Edits to a nanobody modelled against ribosomal protein uS8

The target was small ribosomal subunit protein uS8 from Candidatus Liptonbacteria, or possibly one domain of it.

Target sequence: MYYDTIIRIKNASAVGKEKVKIPFTKMDEAILNILSKFRYVKSITKKGRGIKRILDVELSYRENGQPRVSEIKFISKPQKRVYKSYSDLYSVRSGYGLGIISTPKGIMTVEDARKEKVGGEYLFQVW

Starting nanobody (the binder), numbered sequentially along the chain: QVKLEESGGGLVQAGGSLRLSCAASGSISSIDSMGWFRQAPGKEREFVADIWLEEGFKYYADSVKGRFTIYRDNYKNTVYLQMNSLKPEDTAVYYCNAYEYDTEAEYWGQGTQVTVSS

Predicted complex (target, then binder):
């Protein structure tokens, strides 16, 4: 589940690890590709085959050594799913953060969901 | 090189239990996961279970979920497969498997026979 993936990335970054291995899912791949595009992680490499498939994630750090992934706020939770229409989507941290939403058109940023005029399940925010 | 040594196979009646063991030796510090595959006569080798040695993530084939349990020892060099509620369909040679993601190297044991009589 993507919650565990995001927590593992935060925890690995907090202790200064270079990489973290994540079991492969299409959902995690989509999320991680967005995080890579916005430089919250440095790169993503698929390895293995079949049930052995993983996403090998290279972690990203600021010049001062601090992790690029500093805070995560989960919005939708297994006990209480949170859905938003596109008109209820707002910038994260006045544009300094990133919101991730699952829509019928795919997993995308909150900004892209607003542009595409699609709503969905609001997954989490990162900054 | 990594060497895998299986044990624990045998003959058991349907509904019974067995525990397989796989001890890894050699250059084992780079192994990321260990697990089990099985092959029945005339069939292809199929996945049974896998465990990530550092993280503890466990994965099972649908056919064994709820009946089989994979786990590792405290030193992460031996994995076990507890097989409960065994069925004749579980009859196969069970192979231990180890995998290294950085090199994509894969290692296999010699296999241990499990026979479940009705």
């Amino acid at each position: 589940m993507y919650y565990d993936t995001i927590i593992r990335i935060k925890n690995a970054s907090a202790v200064g690890k270079e990489k973290v291995k994540i079991p492969f899912t299409k959902m995690d791949e989509a999320i991680l590709n967005i995080l890579s595009k916005f430089r919250y992680v440095k790169s993503i490499t698929k390895k293995g085959r079949g049930i052995k498939r993983i996403l090998d994630v290279e972690l990203s750090y600021r010049e001062n050594g601090q992790p690029r992934v500093s805070e995560i706020k989960f919005i939708s939770k297994p006990q209480k799913r949170v859905y938003k229409s596109y008109s209820d989507l707002y910038s994260v941290r006045s544009g300094y953060g990133l919101g991730i939403i699952s829509t019928p058109k795919g997993i995308m940023t909150v900004e892209d969901a607003r542009k595409e005029k699609v709503g969905g399940e609001y997954l989490f925010q990162v900054w | 090189q990594v060497k895998l040594e299986e044990s624990g196979g045998g003959l058991v009646q349907a509904g019974g239990s067995l525990r397989l063991s796989c001890a890894a030796s050699g250059s084992i510090s780079s192994i990321d996961s260990m697990g089990w595959f099985r092959q029945a006569p005339g069939k292809e080798r199929e996945f049974v279970a896998d465990i990530w040695l550092e993280e503890g993530f466990k994965y099972y084939a649908d056919s064994v979920k709820g009946r089989f349990t994979i786990y590792r020892d405290n030193y992460k060099n031996t994995v076990y497969l507890q097989m409960n509620s065994l069925k004749p369909e579980d009859t196969a040679v069970y192979y231990c498997n180890a995998y290294e993601y950085d090199t994509e190297a894969e290692y296999w044991g010699q296999g241990t026979q499990v026979t479940v009589s009705s």

All structures and binding effects described here were model predictions, and experiments might show something different.

Design 1 combined D50Q in CDR2 with Y101F in CDR3. In the starting nanobody, which served as the first template, D50 formed a salt bridge with target K52. Binder Y101 lay against target K21, K52 and I54 and hydrogen-bonded to the K52 backbone. As a variant of the template, the double edit was predicted to be a much weaker binder, and it was set aside. The model found no reliable placement for it. The edits removed a negative charge and a hydroxyl group that both served the same target lysine, so either loss, or both, could have been responsible.

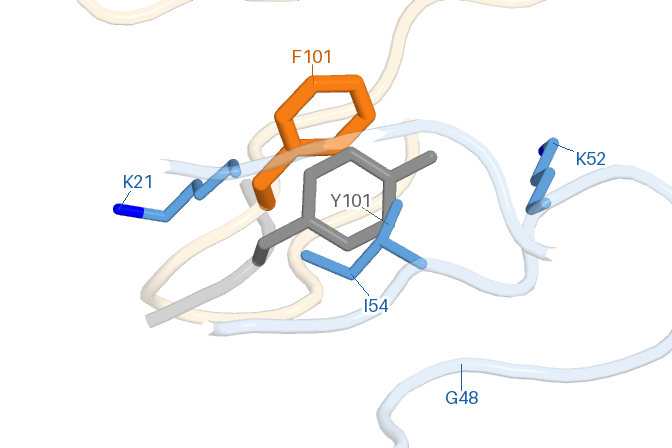
Y101F near target K21, G48, K52 and I54, with the old side chain in gray, the new one in orange and target residues in blue. Dashes in these pictures mark polar contacts in a single prediction; the description keeps to bonds found in a majority of the models.

Design 2 carried E55D, which shortened a CDR2 side chain that formed a salt bridge with R8, in a helix of the target. According to the model, the edit likely had no real effect on binding, and the template was retained. The aspartate still reached R8, suggesting that either acid could supply the charge. Elsewhere, binder F37 and Y59 gained contacts with target I51, and binder Y101 with target G48, without evident benefit.

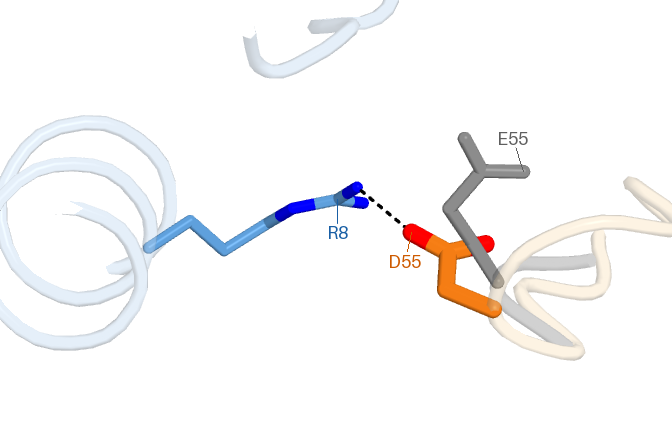
E55D and target R8, with the old binder laid onto the new pose.

Design 3 introduced W52F in CDR2, where the tryptophan rested on a target patch made up of K21, I22, P23 and I54. Predicted engagement of the target persisted essentially unchanged, and the edit was not adopted. The smaller ring kept target K21 and I54 but lost I22 and P23, while binder E55 made new contacts with K21 and binder F37 met target I51. A single aromatic ring appeared sufficient for this patch.

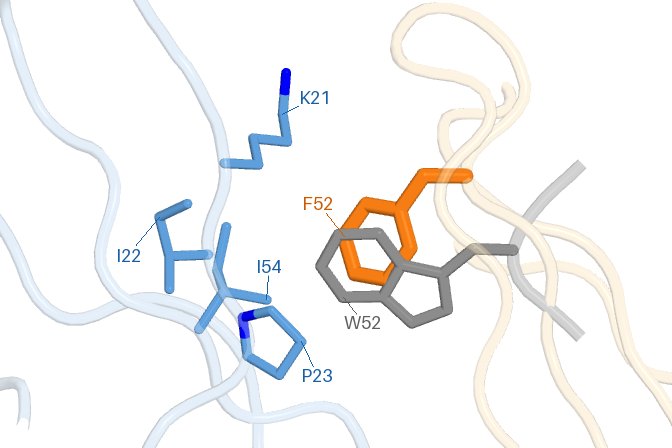
W52F beside target K21, I22, P23 and I54.

Design 4 made the edit Y59Q, replacing a CDR2 tyrosine that leaned on target P23. Modelled binding to the target was improved, and this design became the template. The glutamine only grazed target I51, while binder E55 now formed a salt bridge with target K21. Since the new residue contributed so little directly, removing the bulky ring may have let the loop settle more favorably, although the contacts did not establish this.

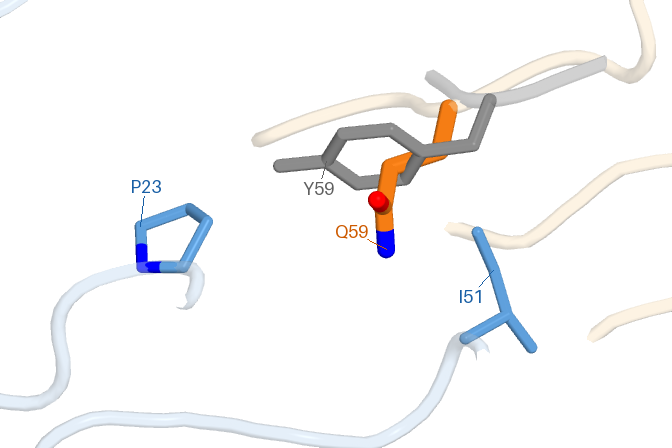
Y59Q with target P23 and I51.

Design 5 brought W52F and E55D together on the Q59 template. Binder W52 had covered target K21, I22, P23 and I54, and binder E55 had been paired with target K21. This variant was predicted to be a much stronger binder, and it became the template, carrying F52, D55 and Q59 forward. F52 sat against target K21, P23 and I54, and D55 formed a salt bridge with target R8. In addition, binder E54 gained a salt bridge with target K17, and framework residue F37 reached target I51. The shorter side chains may together have allowed CDR2 to fit the hydrophobic patch while reaching basic residues around it. Each edit had been neutral alone in the Y59 background, so the gain could have depended on their pairing, on Q59, or on both.

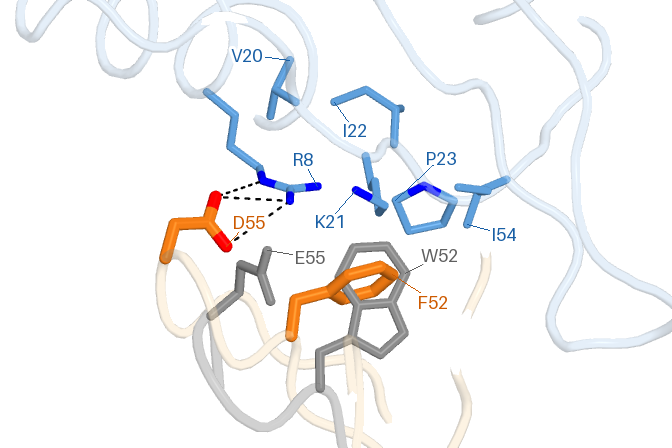
W52F and E55D among target R8, V20, K21, I22, P23 and I54.

Design 6 paired F52D with Q59Y. In the template, F52 covered target K21, P23 and I54, and Q59 now also touched P23. The model indicated that these edits likely diminished binding greatly, and they were discarded. No dependable pose emerged. Aspartate would have put a charge against proline and isoleucine, a plausible penalty even with a lysine nearby. However, the design also reversed the favorable edit at position 59, so the two effects could not be separated.

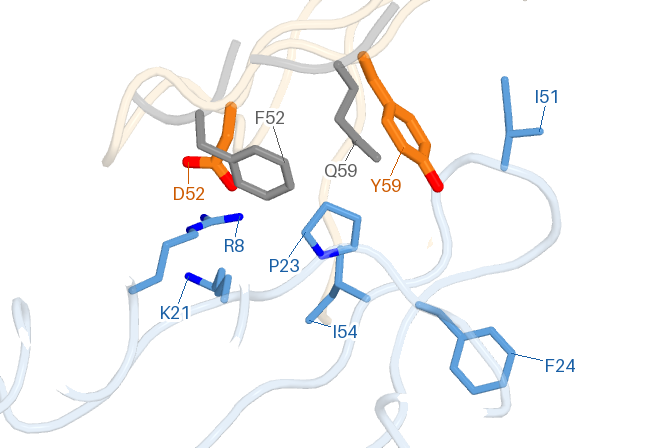
F52D and Q59Y with target R8, K21, P23, F24, I51 and I54.

Design 7 carried S33D in CDR1, where the serine hydrogen-bonded to target K52. Computed engagement of the target stayed about the same, and the template kept its serine. The aspartate turned the hydrogen bond into a salt bridge. Because binder D50 already paired with that lysine, a second acid may have added too little to outweigh the cost of shedding its bound water.

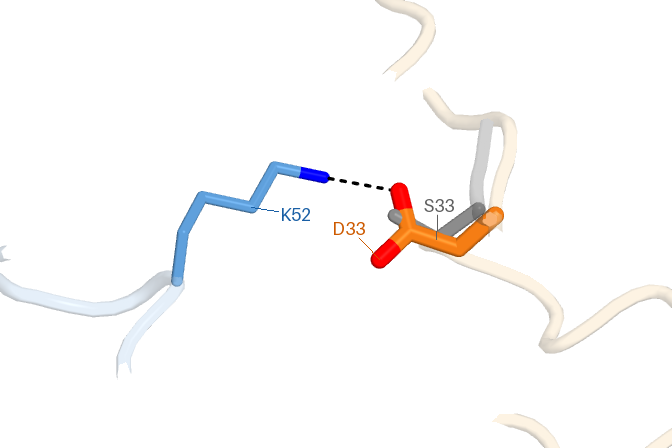
S33D next to target K52.

Design 8 combined D32Q in CDR1 with F57E in CDR2. Binder D32 lay against target K21 and formed a salt bridge with it, while binder F57 contacted target D4, R8 and P23. Binding under these edits was predicted to be severely impaired, and neither was kept. The variant could not be positioned with confidence. It had lost a charge partner for K21 and exchanged a broad ring for an acid that might be repelled by target D4. Either change could have accounted for the result.

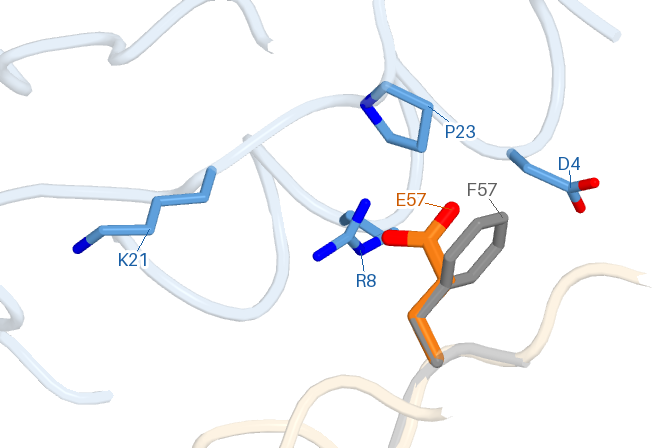
F57E with target D4, R8, K21 and P23, the variant being laid onto the earlier design's pose.

Design 9 altered two CDR3 tyrosines through Y99W and Y101I. Y99 rested on target G48 and K52. Y101 spanned target K21, K47, G48, K52 and I54 and held its hydrogen bond to the K52 backbone. Relative to the template, this variant was expected to be a far weaker binder, and it was dropped. Its placement on the target was uncertain. Tryptophan may have been too large beside the target loop, and isoleucine offered neither a flat ring nor a hydroxyl, but the design did not distinguish these explanations.

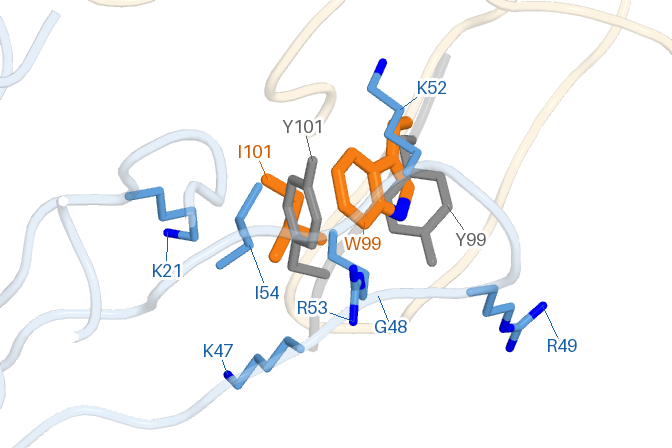
Y99W and Y101I with target K21, K47, G48, R49, K52, R53 and I54.

Design 10 introduced E54N in CDR2, where the glutamate contacted target loop residue K17 and formed a salt bridge with it. By the model's account, the edit likely left binding much as it was, and the template stood. The asparagine kept a link to K17 through a hydrogen bond from its own backbone. The salt bridge gained in design 5 therefore seemed dispensable, and was unlikely to explain that improvement by itself.

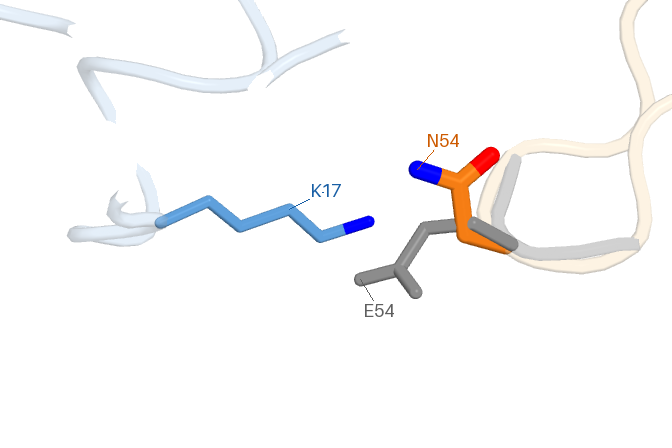
E54N beside target K17.

Design 11 joined F57R to Y99H. Binder F57 had lain against target D4, R8 and P23, and binder Y99 against target G48 and K52. Predicted engagement of the target waned sharply, and the edits were not carried forward. The model gave no trustworthy arrangement of the complex. Arginine would have brought a positive charge close to target R8, and histidine offered a smaller, more polar ring. Both designs that put a charge at position 57 fared badly, consistent with a preference for a nonpolar surface there, but each included a second edit.

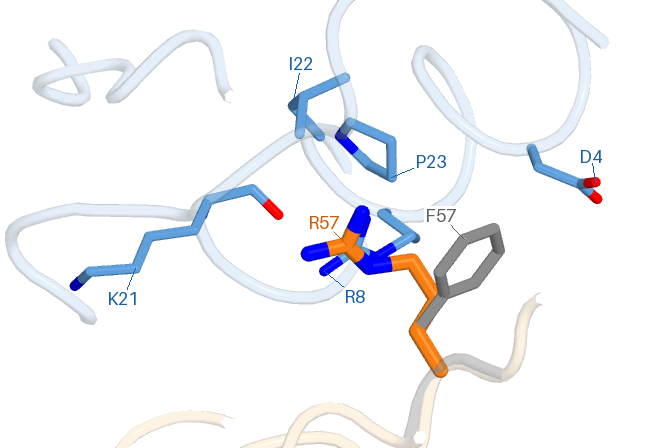
F57R with target D4, R8, K21, I22 and P23, the variant being laid onto the earlier design's pose.

Design 12 substituted methionine for two aromatic residues through F52M and Y99M. The phenylalanine had covered target K21, P23 and I54, and the tyrosine target G48 and K52. Modelled binding was strongly impaired, and the template was unchanged. Binder M52 retained only K21, and M99 made only marginal contact with G48 and K52. A new hydrogen bond from binder E104 to the backbone of target G48 did not compensate. Flexible hydrophobic chains apparently could not stand in for the rings at one or both positions.

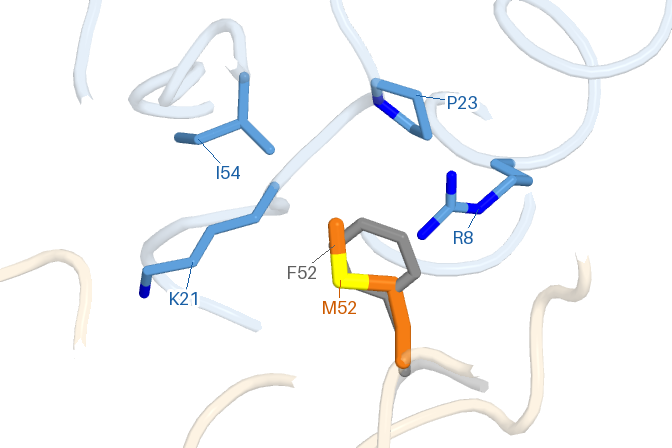
F52M with target R8, K21, P23 and I54.

Design 13 carried Y101Q alone, replacing the tyrosine that touched target K21, K47, G48, K52 and I54 and bonded to the K52 backbone. The variant was predicted to bind far more weakly than the template and was not retained. No convincing binding mode was found. Glutamine can form hydrogen bonds, so the result suggested that this capacity was insufficient without the reach and flat surface of tyrosine.

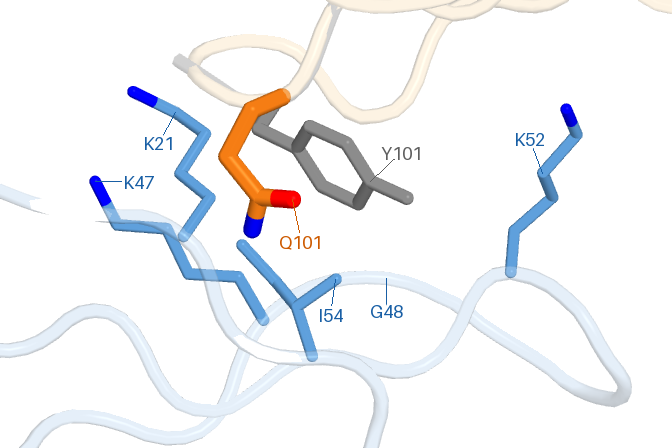
Y101Q with target K21, K47, G48, K52 and I54, the variant being laid onto the earlier design's pose.

Design 14 placed Y101R at the same site, where the tyrosine lay among target lysines, G48 and I54. From what the model showed, the edit likely weakened binding greatly, and Y101 was kept. The complex again lacked a well-defined pose. Arginine is long and can donate hydrogen bonds, but its charge was probably unwelcome among the lysines. Taken with the other replacements at this position, the result pointed to a need for the ring and possibly its hydroxyl too.

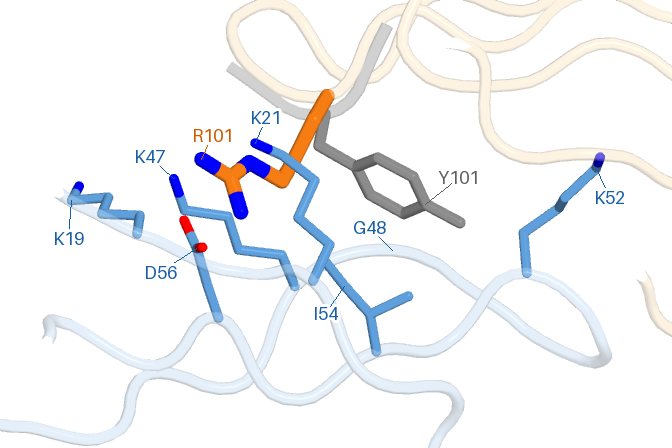
Y101R with target K19, K21, K47, G48, K52, I54 and D56, the variant being laid onto the earlier design's pose.

Design 15 made the edit Q59L in CDR2, where the glutamine touched target P23. Engagement of the target, as computed, remained about level, and Q59 stayed in the template. Leucine made the same contact with P23. Since polar and nonpolar residues of similar size performed alike, and glutamine had earlier outperformed tyrosine, size may have mattered more than polarity here.

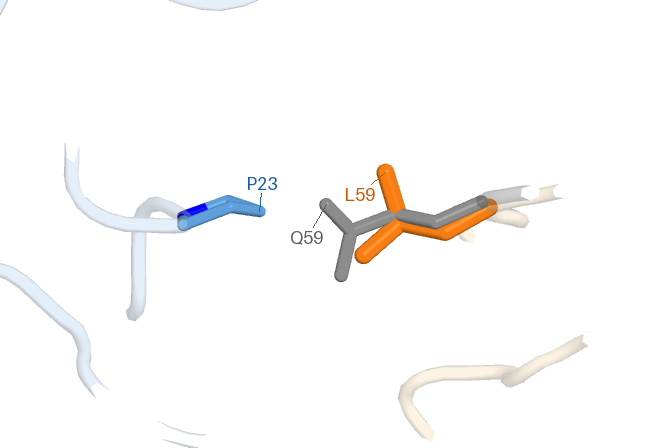
Q59L against target P23.

Design 16 introduced E106S in CDR3, where the glutamate made only glancing contact with target K52. Predicted binding was heavily impaired, and the edit was rejected. The serine had no persistent contact with the target, and binder Y99 lost its contact with target G48. These small changes did not readily explain so large an effect. The glutamate may have supported the shape of CDR3 or added longer-range attraction to the basic target surface.

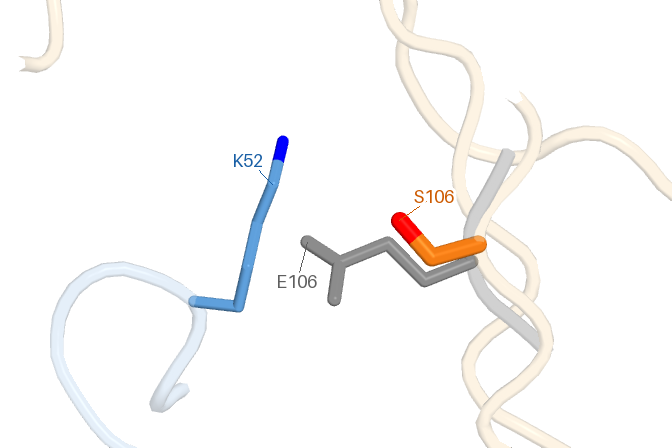
E106S and target K52.

The best design overall was design 5, which differed from the start by W52F, E55D and Y59Q. It was predicted to bind far better than the starting nanobody, although its interface was modelled with only moderate confidence.

Final sequence: QVKLEESGGGLVQAGGSLRLSCAASGSISSIDSMGWFRQAPGKEREFVADIFLEDGFKQYADSVKGRFTIYRDNYKNTVYLQMNSLKPEDTAVYYCNAYEYDTEAEYWGQGTQVTVSS

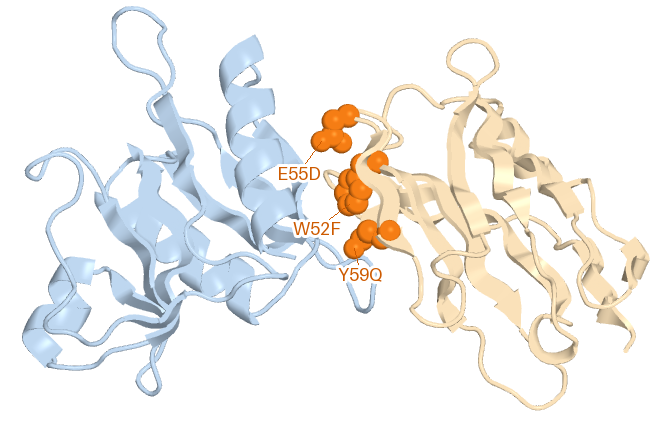
The whole final complex, with the target in pale blue, the binder in pale orange and the side chains that differ from the start as orange spheres.

The predictions favored a binder that met this lysine- and arginine-rich surface with aromatic rings flanked by acids. Target K52 was central, held by binder D50, S33, N97, Y99 and Y101, with framework residues F37 and F47 against the neighboring target I51. Tyrosine at binder position 101 was the clearest requirement. Rings were also favored at position 52, over target K21, P23 and I54, at position 57, over target R8 and P23, and at position 99, over target G48 and K52, although the losses at these positions all came from paired edits. The best combination in CDR2 was phenylalanine at 52, aspartate at 55 and a medium-sized residue, glutamine or leucine, at 59.

Among the acids, binder D32, D55, D102 and E104 paired with target K21, R8, K47 and R49, respectively, and the predictions favored keeping E106 despite its scant contact. An extra acid at position 33 brought no predicted gain, and the one at position 54 could give way to asparagine. The changes to avoid, on this evidence, were replacing Y101, exchanging the other interface rings for charged or flexible side chains, and neutralizing E106, with more tentative caution against removing the charges of D32 and D50.